Student: How does a nanobody grip a site that mixes greasy helix side chains with charged groups and loop backbone that needs hydrogen bonds? The target is a phage tail assembly protein from bacteria, possibly just one domain of it.

Target sequence: MKESIQEIKLSEPLQFGTERIETLTFRKAKAKDFREMPITPNVGDLLNVAAKLTAQPYSVIDMLSPKDMAEVMKILGELMGDGPETGVKL

Starting nanobody: EVQLVESGGGTVQPGGSLRLSCEVSGTDVSKARSGWDRQAPGKQRELVATIIGNGDTDYADSVKGRFAISRDKDKNTVYLEMNNLKPEDTAVYYCDVLWYDSDLGALVISWGQGTQVTVSS

Structure prediction before any mutation:
């Protein structure tokens, strides 16, 4: 599978300063994106990962509606399993 | 429910090797972030190695080049190969997984009870 960028269209677009944000685009995850997860992570820790992968400020991610937040969490789960290519050598 | 069972700990001399295993049930390690943490007496718990479902890995500087994390998808098991062990590697080692729980709609972390590794001179 060719590396793909996952994108979600927000059900409730966000306003950040003068910028209107209607979509979030996720880059491919790396193991280091999850490095600083504490032993007992909270929602904020997961939002930090989402901010890294979308290249958005944490404050933007923190404004997501509950519906959009649930979709982000689902995408984060998928990105942990998403492989860059078939036949990765181990 | 997700359960993790660590094994493979023991006592070794400096320079020795050990392989830790973590059998995971209730979630698929190929779809999760798996890791190994350790806690030495009087110290804070620290993450030493992680692997995500696509096989990408990350290591703490203190173990890089000496430890290798891997997984066996068929056995749903995560491993930590520890080489050139040093007295400062003495700790209880815990495995963990960060996984998506579709019933909760959230990412959840689960971890085991730990296995002791002792490196004595």
């Amino acid at each position: 599978m060719k590396e793909s960028i996952q994108e979600i269209k927000l059900s409730e677009p966000l306003q950040f300063g003068t910028e209107r944000i209607e979509t979030l685009t996720f880059r491919k995850a790396k193991a280091k994106d999850f490095r600083e997860m504490p032993i007992t992570p909270n929602v904020g820790d997961l939002l930090n990962v989402a901010a890294k992968l979308t290249a958005q400020p944490y404050s933007v991610i923190d404004m997501l509606s509950p519906k959009d937040m649930a979709e982000v969490m689902k995408i984060l789960g998928e990105l942990m399993g998403d492989g860059p290519e078939t036949g990765v050598k181990l | 429910e997700v359960q993790l069972v660590e094994s493979g700990g023991g006592t070794v001399q400096p320079g020795g090797s050990l392989r830790l295993s973590c059998e995971v049930s209730g979630t698929d390690v190929s779809k999760a972030r798996s890791g190994w943490d350790r806690q030495a007496p009087g110290k804070q718990r620290e993450l030493v190695a992680t692997i995500i479902g696509n096989g990408d890995t990350d290591y703490a500087d203190s173990v890089k080049g000496r430890f290798a994390i891997s997984r066996d998808k068929d056995k749903n098991t995560v491993y930590l190969e520890m080489n050139n062990l040093k007295p400062e590697d003495t700790a209880v080692y815990y495995c963990d997984v960060l996984w998506y729980d579709s019933d909760l709609g959230a990412l959840v972390i689960s971890w085991g009870q730990g296995t002791q590794v002792t490196v004595s001179s």

Tutor: It has to suit each patch locally. Every structure and binding outcome here is computed, not measured. Numbering runs sequentially along each chain and follows no antibody scheme. Each candidate is built on the running best, initially the starting nanobody.

Student: Binder Leu98, in CDR3, rests against target Phe34 and Met80. Is L98V a predicted improvement or a regression in binding?

Tutor: A regression. No reliable bound structure emerges, so I can only infer that the shorter valine fails to reach those hydrophobic side chains.

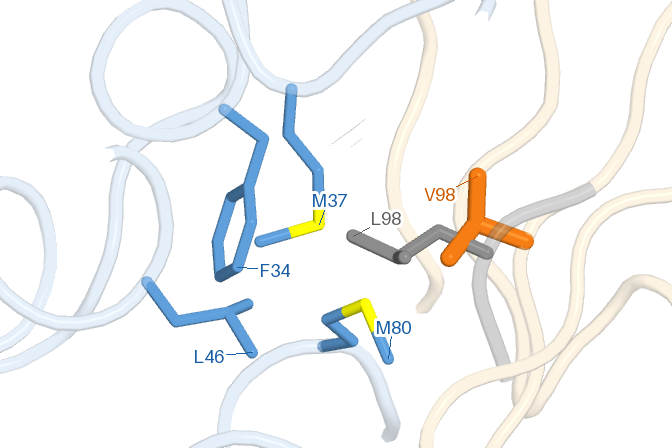
L98V near target Phe34 and Met80, with the old side chain gray, the new one orange and target residues blue. Only one of the repeated predictions is pictured each time, with dashes for its possible hydrogen bonds; the text follows the consensus of the predictions, so the two can differ.

Student: In CDR2, Thr50 grazes target Ala31, while Asp58 touches target Ala31 and Lys32 and forms a salt bridge with Arg35. How would predicted binding shift with T50K+D58P?

Tutor: It would likely weaken sharply, and the complex cannot be modelled with confidence. Proline removes the bridging charge and lysine adds a positive one near a basic patch; either could be responsible.

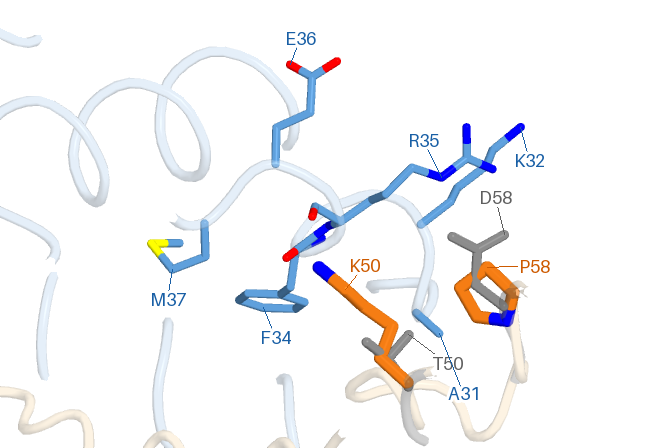
T50K+D58P laid onto the earlier design's pose, near target Ala31, Lys32 and Arg35.

Student: Binder Gly53 shares a backbone hydrogen bond with target Met80, and its neighbor Asn54 touches target Gly83. Is G53P+N54L modelled as a stronger binder or a weaker one?

Tutor: A much weaker one, with uncertain placement. Proline lacks a backbone NH and restricts the turn, which may disrupt that bond, though leucine could contribute.

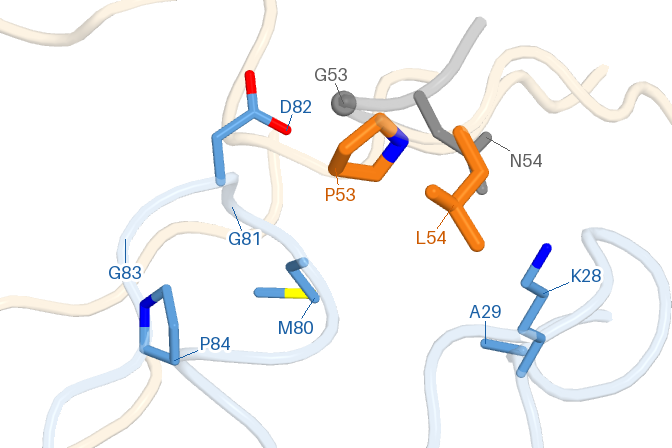
G53P+N54L beside target Met80, Gly81, Asp82 and Gly83.

Student: Asp56 in CDR2 contacts target Lys30 and Ala31, bonding to the latter's backbone; Ala106 in CDR3 has no steady partner. Classify the predicted effect of D56N+A106F on binding.

Tutor: Essentially unchanged, so neither edit is kept. Asparagine retains the hydrogen bond, suggesting it needs no charge. Phenylalanine reaches target Val43, Leu46 and Met73, yet the extra contact brings the pair no net gain.

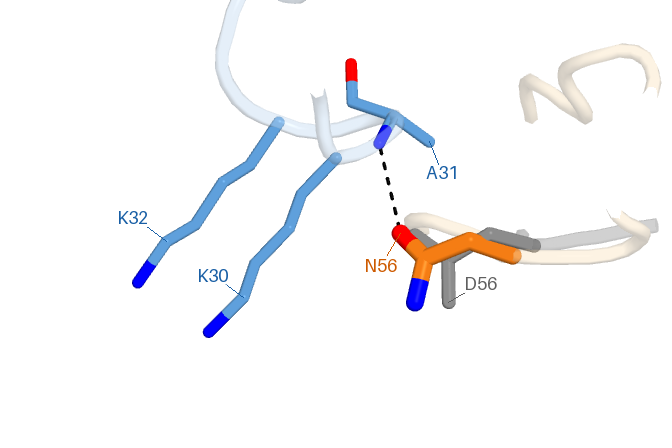
D56N beside target Lys30, Ala31 and Lys32.

Student: Ile52 in CDR2 lies against target Ala29, Lys30, Ala31 and Phe34. Tell me what I52V does to computed affinity.

Tutor: It leaves it about the same, and isoleucine stays. Valine holds only target Ala31 and Phe34, but new contacts elsewhere, including a bond from binder Asn54 to the target's Ala29 backbone, may compensate.

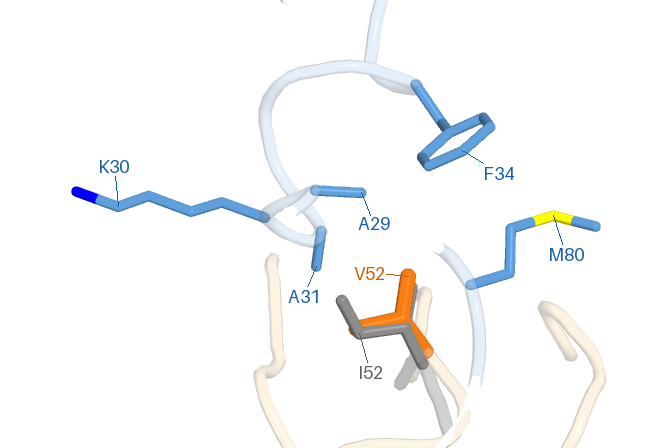
I52V among target Ala29, Lys30, Ala31 and Phe34.

Student: In CDR3, Ala106 still lacks a partner and Ile109 leans on target Pro41. What happens to predicted binding with A106L+I109K?

Tutor: It likely goes up, and this becomes the running best. Lys109 keeps the proline contact and hydrogen-bonds to the backbone of target Met37 and Pro38, while Leu106 finds no steady contact. An amine meeting loop carbonyls is a plausible reason, although neither edit is tested alone.

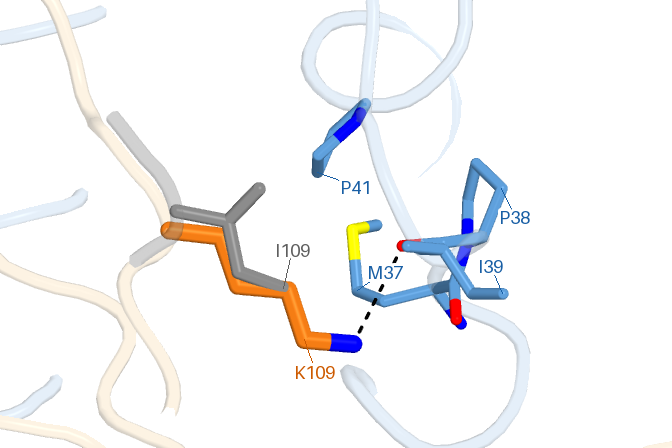
I109K beside target Met37, Pro38, Ile39 and Pro41.

Student: Val29 in CDR1 makes no lasting contact, and binder Asn54 now only skims target Ala29, Met80, Gly81 and Gly83. Is V29I+N54G a predicted improvement or a regression?

Tutor: Neither; it performs on par and is set aside. Ile29 stays off the target, and Gly54 just brushes target Met80 through Asp82. Neither original side chain seems to carry much load here.

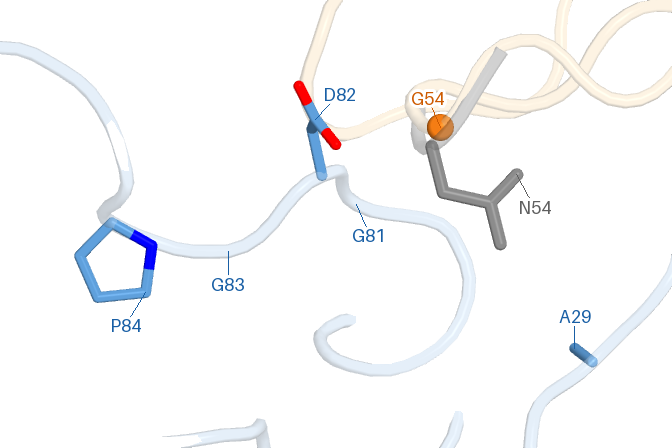
N54G near target Ala29, Gly81, Asp82 and Gly83.

Student: Leu107 in CDR3 sits against target Leu46 and Leu76. With binder Asn54 still loosely engaged, how would modelled binding shift with N54R+L107F?

Tutor: It would likely weaken. Arg54 bonds to the backbone of target Asp82, and Phe107 adds target Met73, Gly77 and Met80. However, binder Leu98 loses target Phe34, and binder Lys109 loses its bond to target Met37. The added bulk may displace useful neighbors.

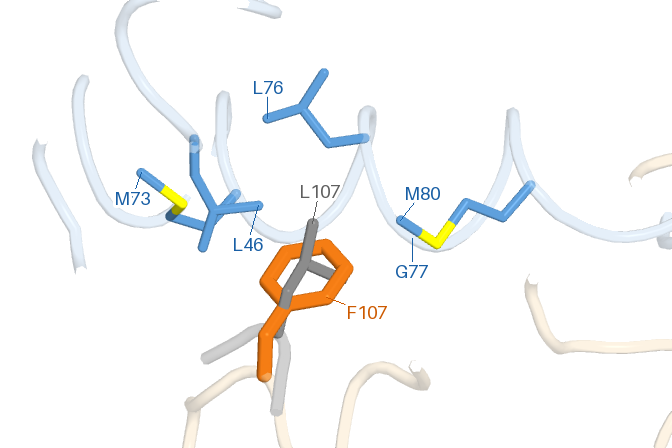
L107F among target Leu46, Met73, Leu76 and Met80.

Student: Binder Asp58 touches target Ala31 and Lys32 and pairs with Arg35, which binder Tyr59 hardly reaches. Classify the predicted effect of D58G+Y59F on binding.

Tutor: Greatly decreased. Gly58 merely grazes target Ala31, while Phe59 remains as marginal as the tyrosine. Losing the salt bridge is the likeliest cause, consistent with the earlier proline candidate, though both carry a second edit.

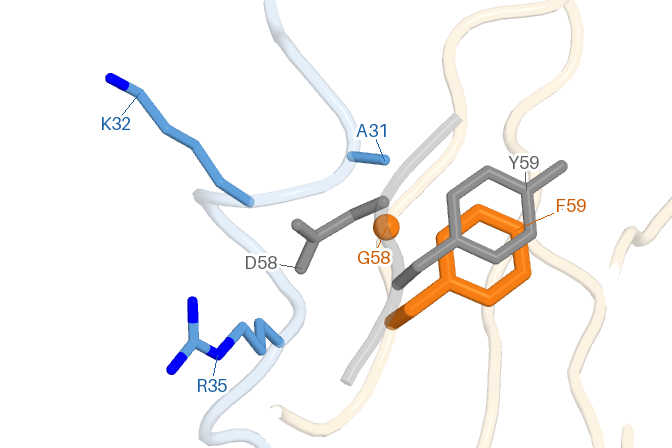
D58G+Y59F beside target Ala31, Lys32 and Arg35.

Student: Binder Ile52 now covers target Ala29 through Ala31, with binder Asn54 at the fringe. Tell me what I52P+N54K does to expected affinity.

Tutor: It lowers it severely, leaving no trustworthy bound arrangement. Since position 54 tolerates glycine, I suspect proline distorts CDR2, but the lysine cannot be cleared.

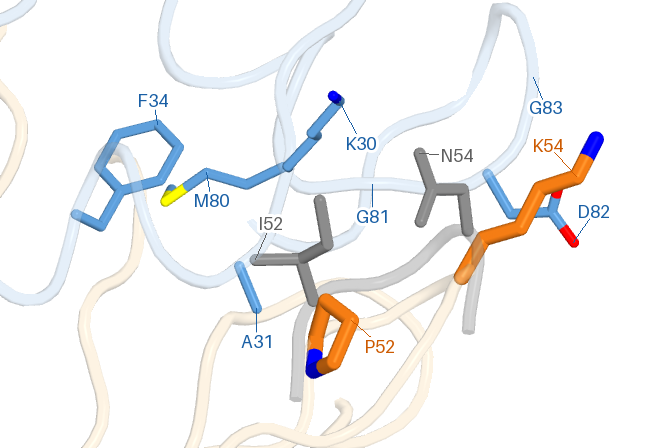
I52P+N54K near target Lys30, Ala31, Phe34 and Met80.

Student: Tyr100 in CDR3 rests on target Met73 and Lys74, and binder Lys109 holds the target loop at Met37, Pro38 and Pro41. What happens to predicted binding with Y100N+K109R?

Tutor: It likely stays put, and the running best stands. Arginine, another hydrogen-bond donor, reproduces lysine's contacts, while Asn100 has no steady partner. A new backbone hydrogen bond from binder Tyr59 to target Arg35 might offset that loss.

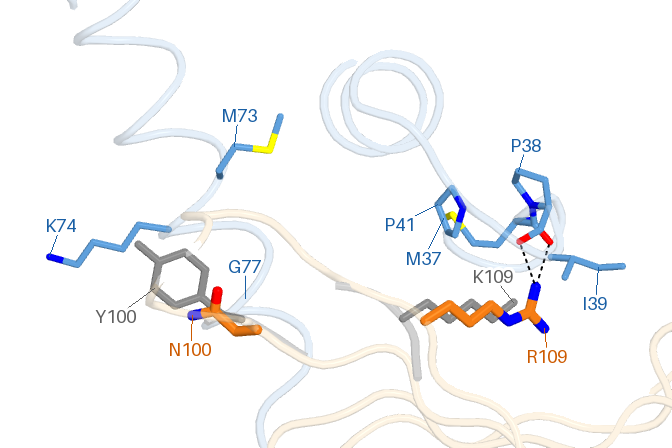
Y100N+K109R with target Met37, Pro38, Pro41, Met73 and Lys74.

Student: Return to binder Ile52, against target Ala29, Lys30 and Ala31. Is I52L a predicted improvement or a regression?

Tutor: An improvement, and it is carried forward. Leucine keeps those partners and reaches target Phe34, perhaps because branching farther from the backbone fits better. Binder Leu98 and Leu107 also gain target Leu46 and Met73 respectively, and binder Lys109 bonds to the target's Ile39 backbone. Some contacts go, including binder Arg33's bond to the target's Phe34 backbone.

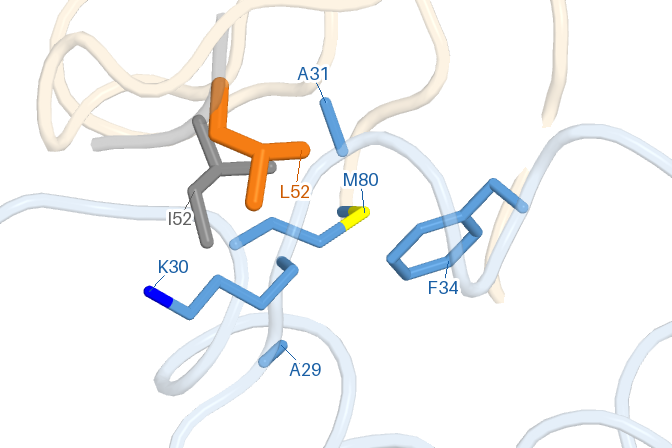
I52L among target Ala29, Lys30, Ala31 and Phe34.

Student: Binder Tyr100 still lies on target Met73 and Lys74. How would computed binding shift with Y100N alone?

Tutor: It would likely weaken. Asparagine again makes no steady contact, and binder Leu98 and Leu107 lose their newly gained partners. The ring may support CDR3 packing. The earlier neutral result has Arg109 and Ile52 in the binder, so the cost apparently depends on context.

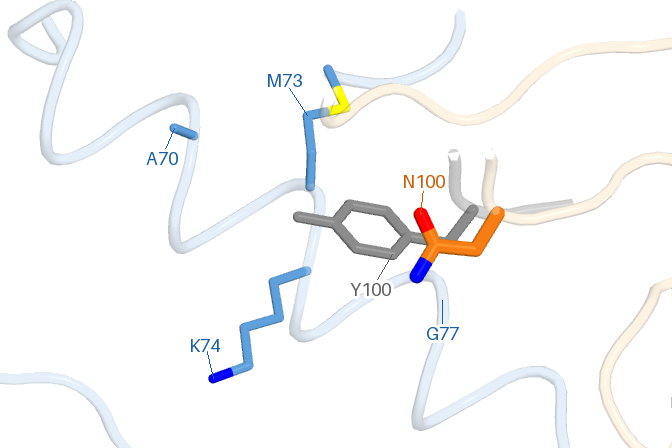
Y100N near target Ala70, Met73, Lys74 and Gly77.

Student: Thr57 in CDR2 brushes target Ala31; binder Lys109 bonds to target Ile39 and touches Pro41. Is T57V+K109L expected to be a stronger binder or a weaker one?

Tutor: A weaker one. Val57 remains peripheral, and Leu109 keeps the proline contact but its side chain cannot hydrogen-bond. That fits a preference for lysine or arginine over isoleucine or leucine, although valine may share the blame.

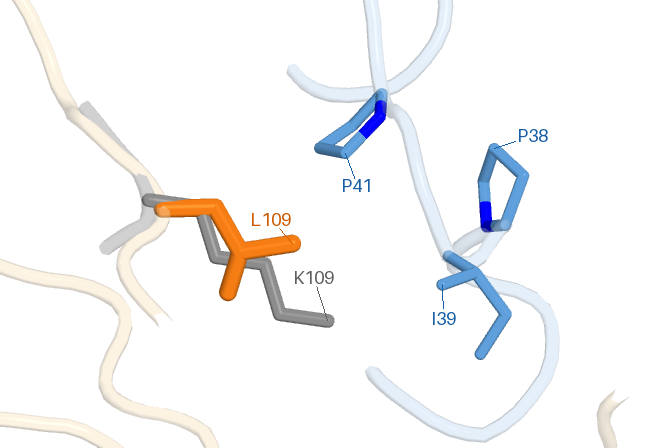
K109L beside target Pro38, Ile39 and Pro41.

Student: Arg33 in CDR1 contacts target Phe34 and Met80, and binder Leu52 covers target Ala29 through Ala31 plus Phe34. Classify the predicted effect of R33H+L52Y on binding.

Tutor: Strongly decreased, with no dependable structure to inspect. Tyrosine may be too large for leucine's space, and histidine may lack arginine's reach.

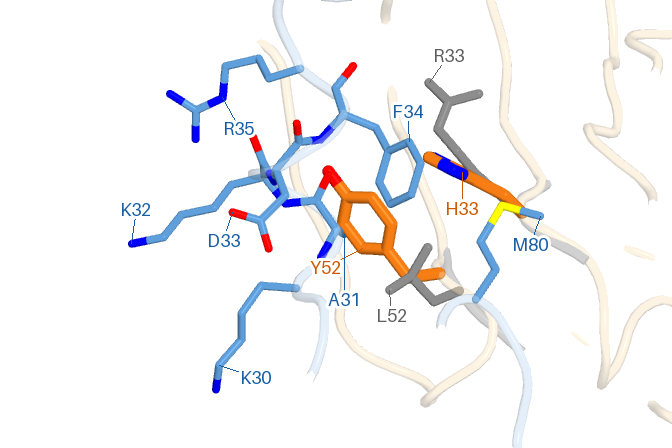
R33H+L52Y laid onto the earlier design's pose, near target Lys30, Ala31, Phe34 and Met80.

Student: Ser30 in CDR1 shares a backbone hydrogen bond with target Asp82, and Gly105 in CDR3 skims target Ala70 and Met73. Tell me what S30G+G105A does to modelled affinity.

Tutor: It raises it, and both edits join the running best. Gly30 gives up that bond, but Ala105 settles against target Ala70, and binder Asn54 bonds to the target's Ala29 backbone. The added methyl, a more flexible CDR1, or both could be responsible.

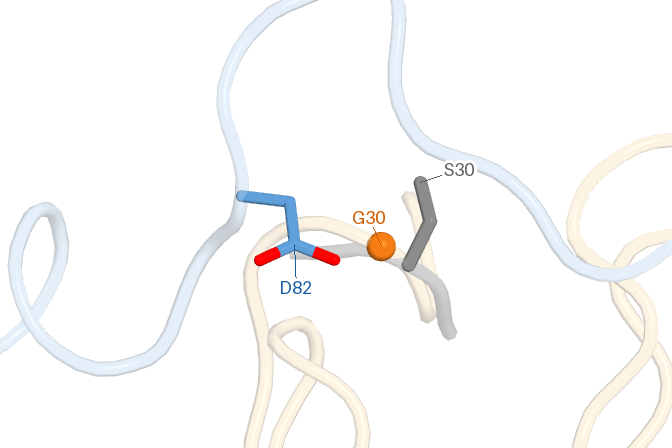
S30G beside target Asp82.

Student: Binder Arg33 now touches target Phe34, and binder Leu98 meets target Phe34, Met37 and Leu46. Is R33D+L98Q a predicted improvement or a regression?

Tutor: A large regression, and the bound position becomes uncertain. Burying a carboxylate and an amide against hydrophobic side chains probably strips away their water with little in return.

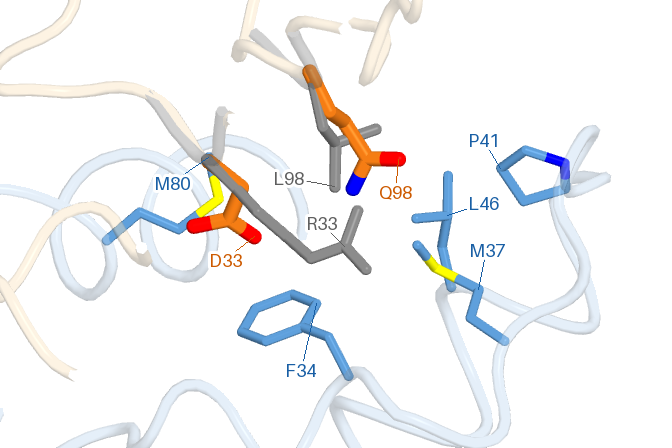
R33D+L98Q laid onto the earlier design's pose, near target Phe34, Met37 and Leu46.

Student: Binder Asn54 now bonds to the backbone of target Ala29 and Met80 and touches Asp82. How would predicted binding shift with N54Y?

Tutor: It would probably not shift, so asparagine stays. Tyrosine retains both bonds and trades target Asp82 for Lys28 and Gly81. With glycine also tolerated earlier, side-chain size seems to matter little here.

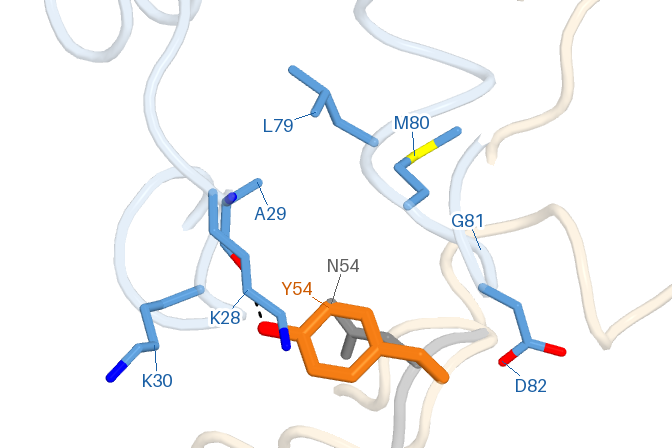
N54Y near target Lys28, Ala29, Met80 and Gly81.

Student: With binder Arg33 on target Phe34, and binder Tyr100 on target Met73 and Lys74, what happens to computed binding with R33G+Y100M?

Tutor: It likely goes down. Methionine keeps tyrosine's partners, but Gly33 only grazes target Met80, and binder Lys109 loses its bond to target Ile39. Removing arginine's packing is a plausible cause, though that edit is not isolated.

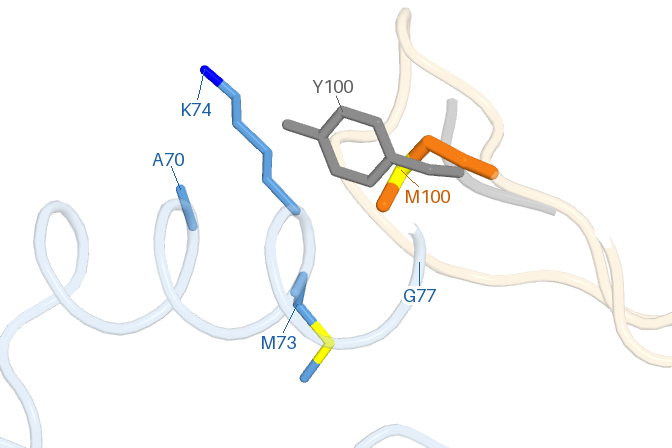
Y100M near target Ala70, Met73, Lys74 and Gly77.

Student: Which design comes out best overall?

Tutor: The one carrying S30G+I52L+G105A+A106L+I109K. It is predicted to bind far better than the start, with a confidently modelled interface.

Final nanobody: EVQLVESGGGTVQPGGSLRLSCEVSGTDVGKARSGWDRQAPGKQRELVATILGNGDTDYADSVKGRFAISRDKDKNTVYLEMNNLKPEDTAVYYCDVLWYDSDLALLVKSWGQGTQVTVSS

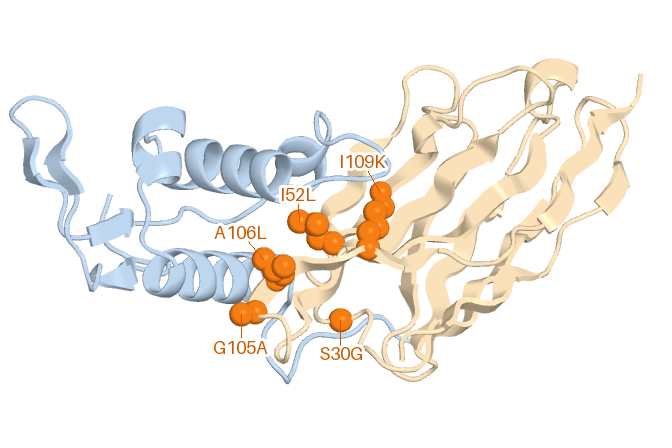
The whole final complex, with the target pale blue, the binder pale orange and side chains that differ from the start as orange spheres.

Student: So what does this target want from a binder?

Tutor: The predictions favor well-fitted hydrophobic side chains: binder Leu52 and Leu98 around target Phe34, with binder Arg33 alongside, and binder Leu107 against target Leu46 and Leu76. They favor a substantial side chain such as tyrosine at binder position 100, and the small Gly30 and Ala105 as a pair.

Around that core, they favor binder Asp58 opposite target Arg35, a long hydrogen-bond donor at binder position 109 for the target's Met37 to Ile39 loop, and binder Gly53 against the target's Met80 backbone.

They argue against shortening binder Leu98 and, judging from paired edits, against prolines in CDR2, removing the acid at 58, tyrosine at 52, and aspartate at 33 with glutamine at 98. Extra contacts from bulkier side chains do not by themselves mean stronger predicted binding.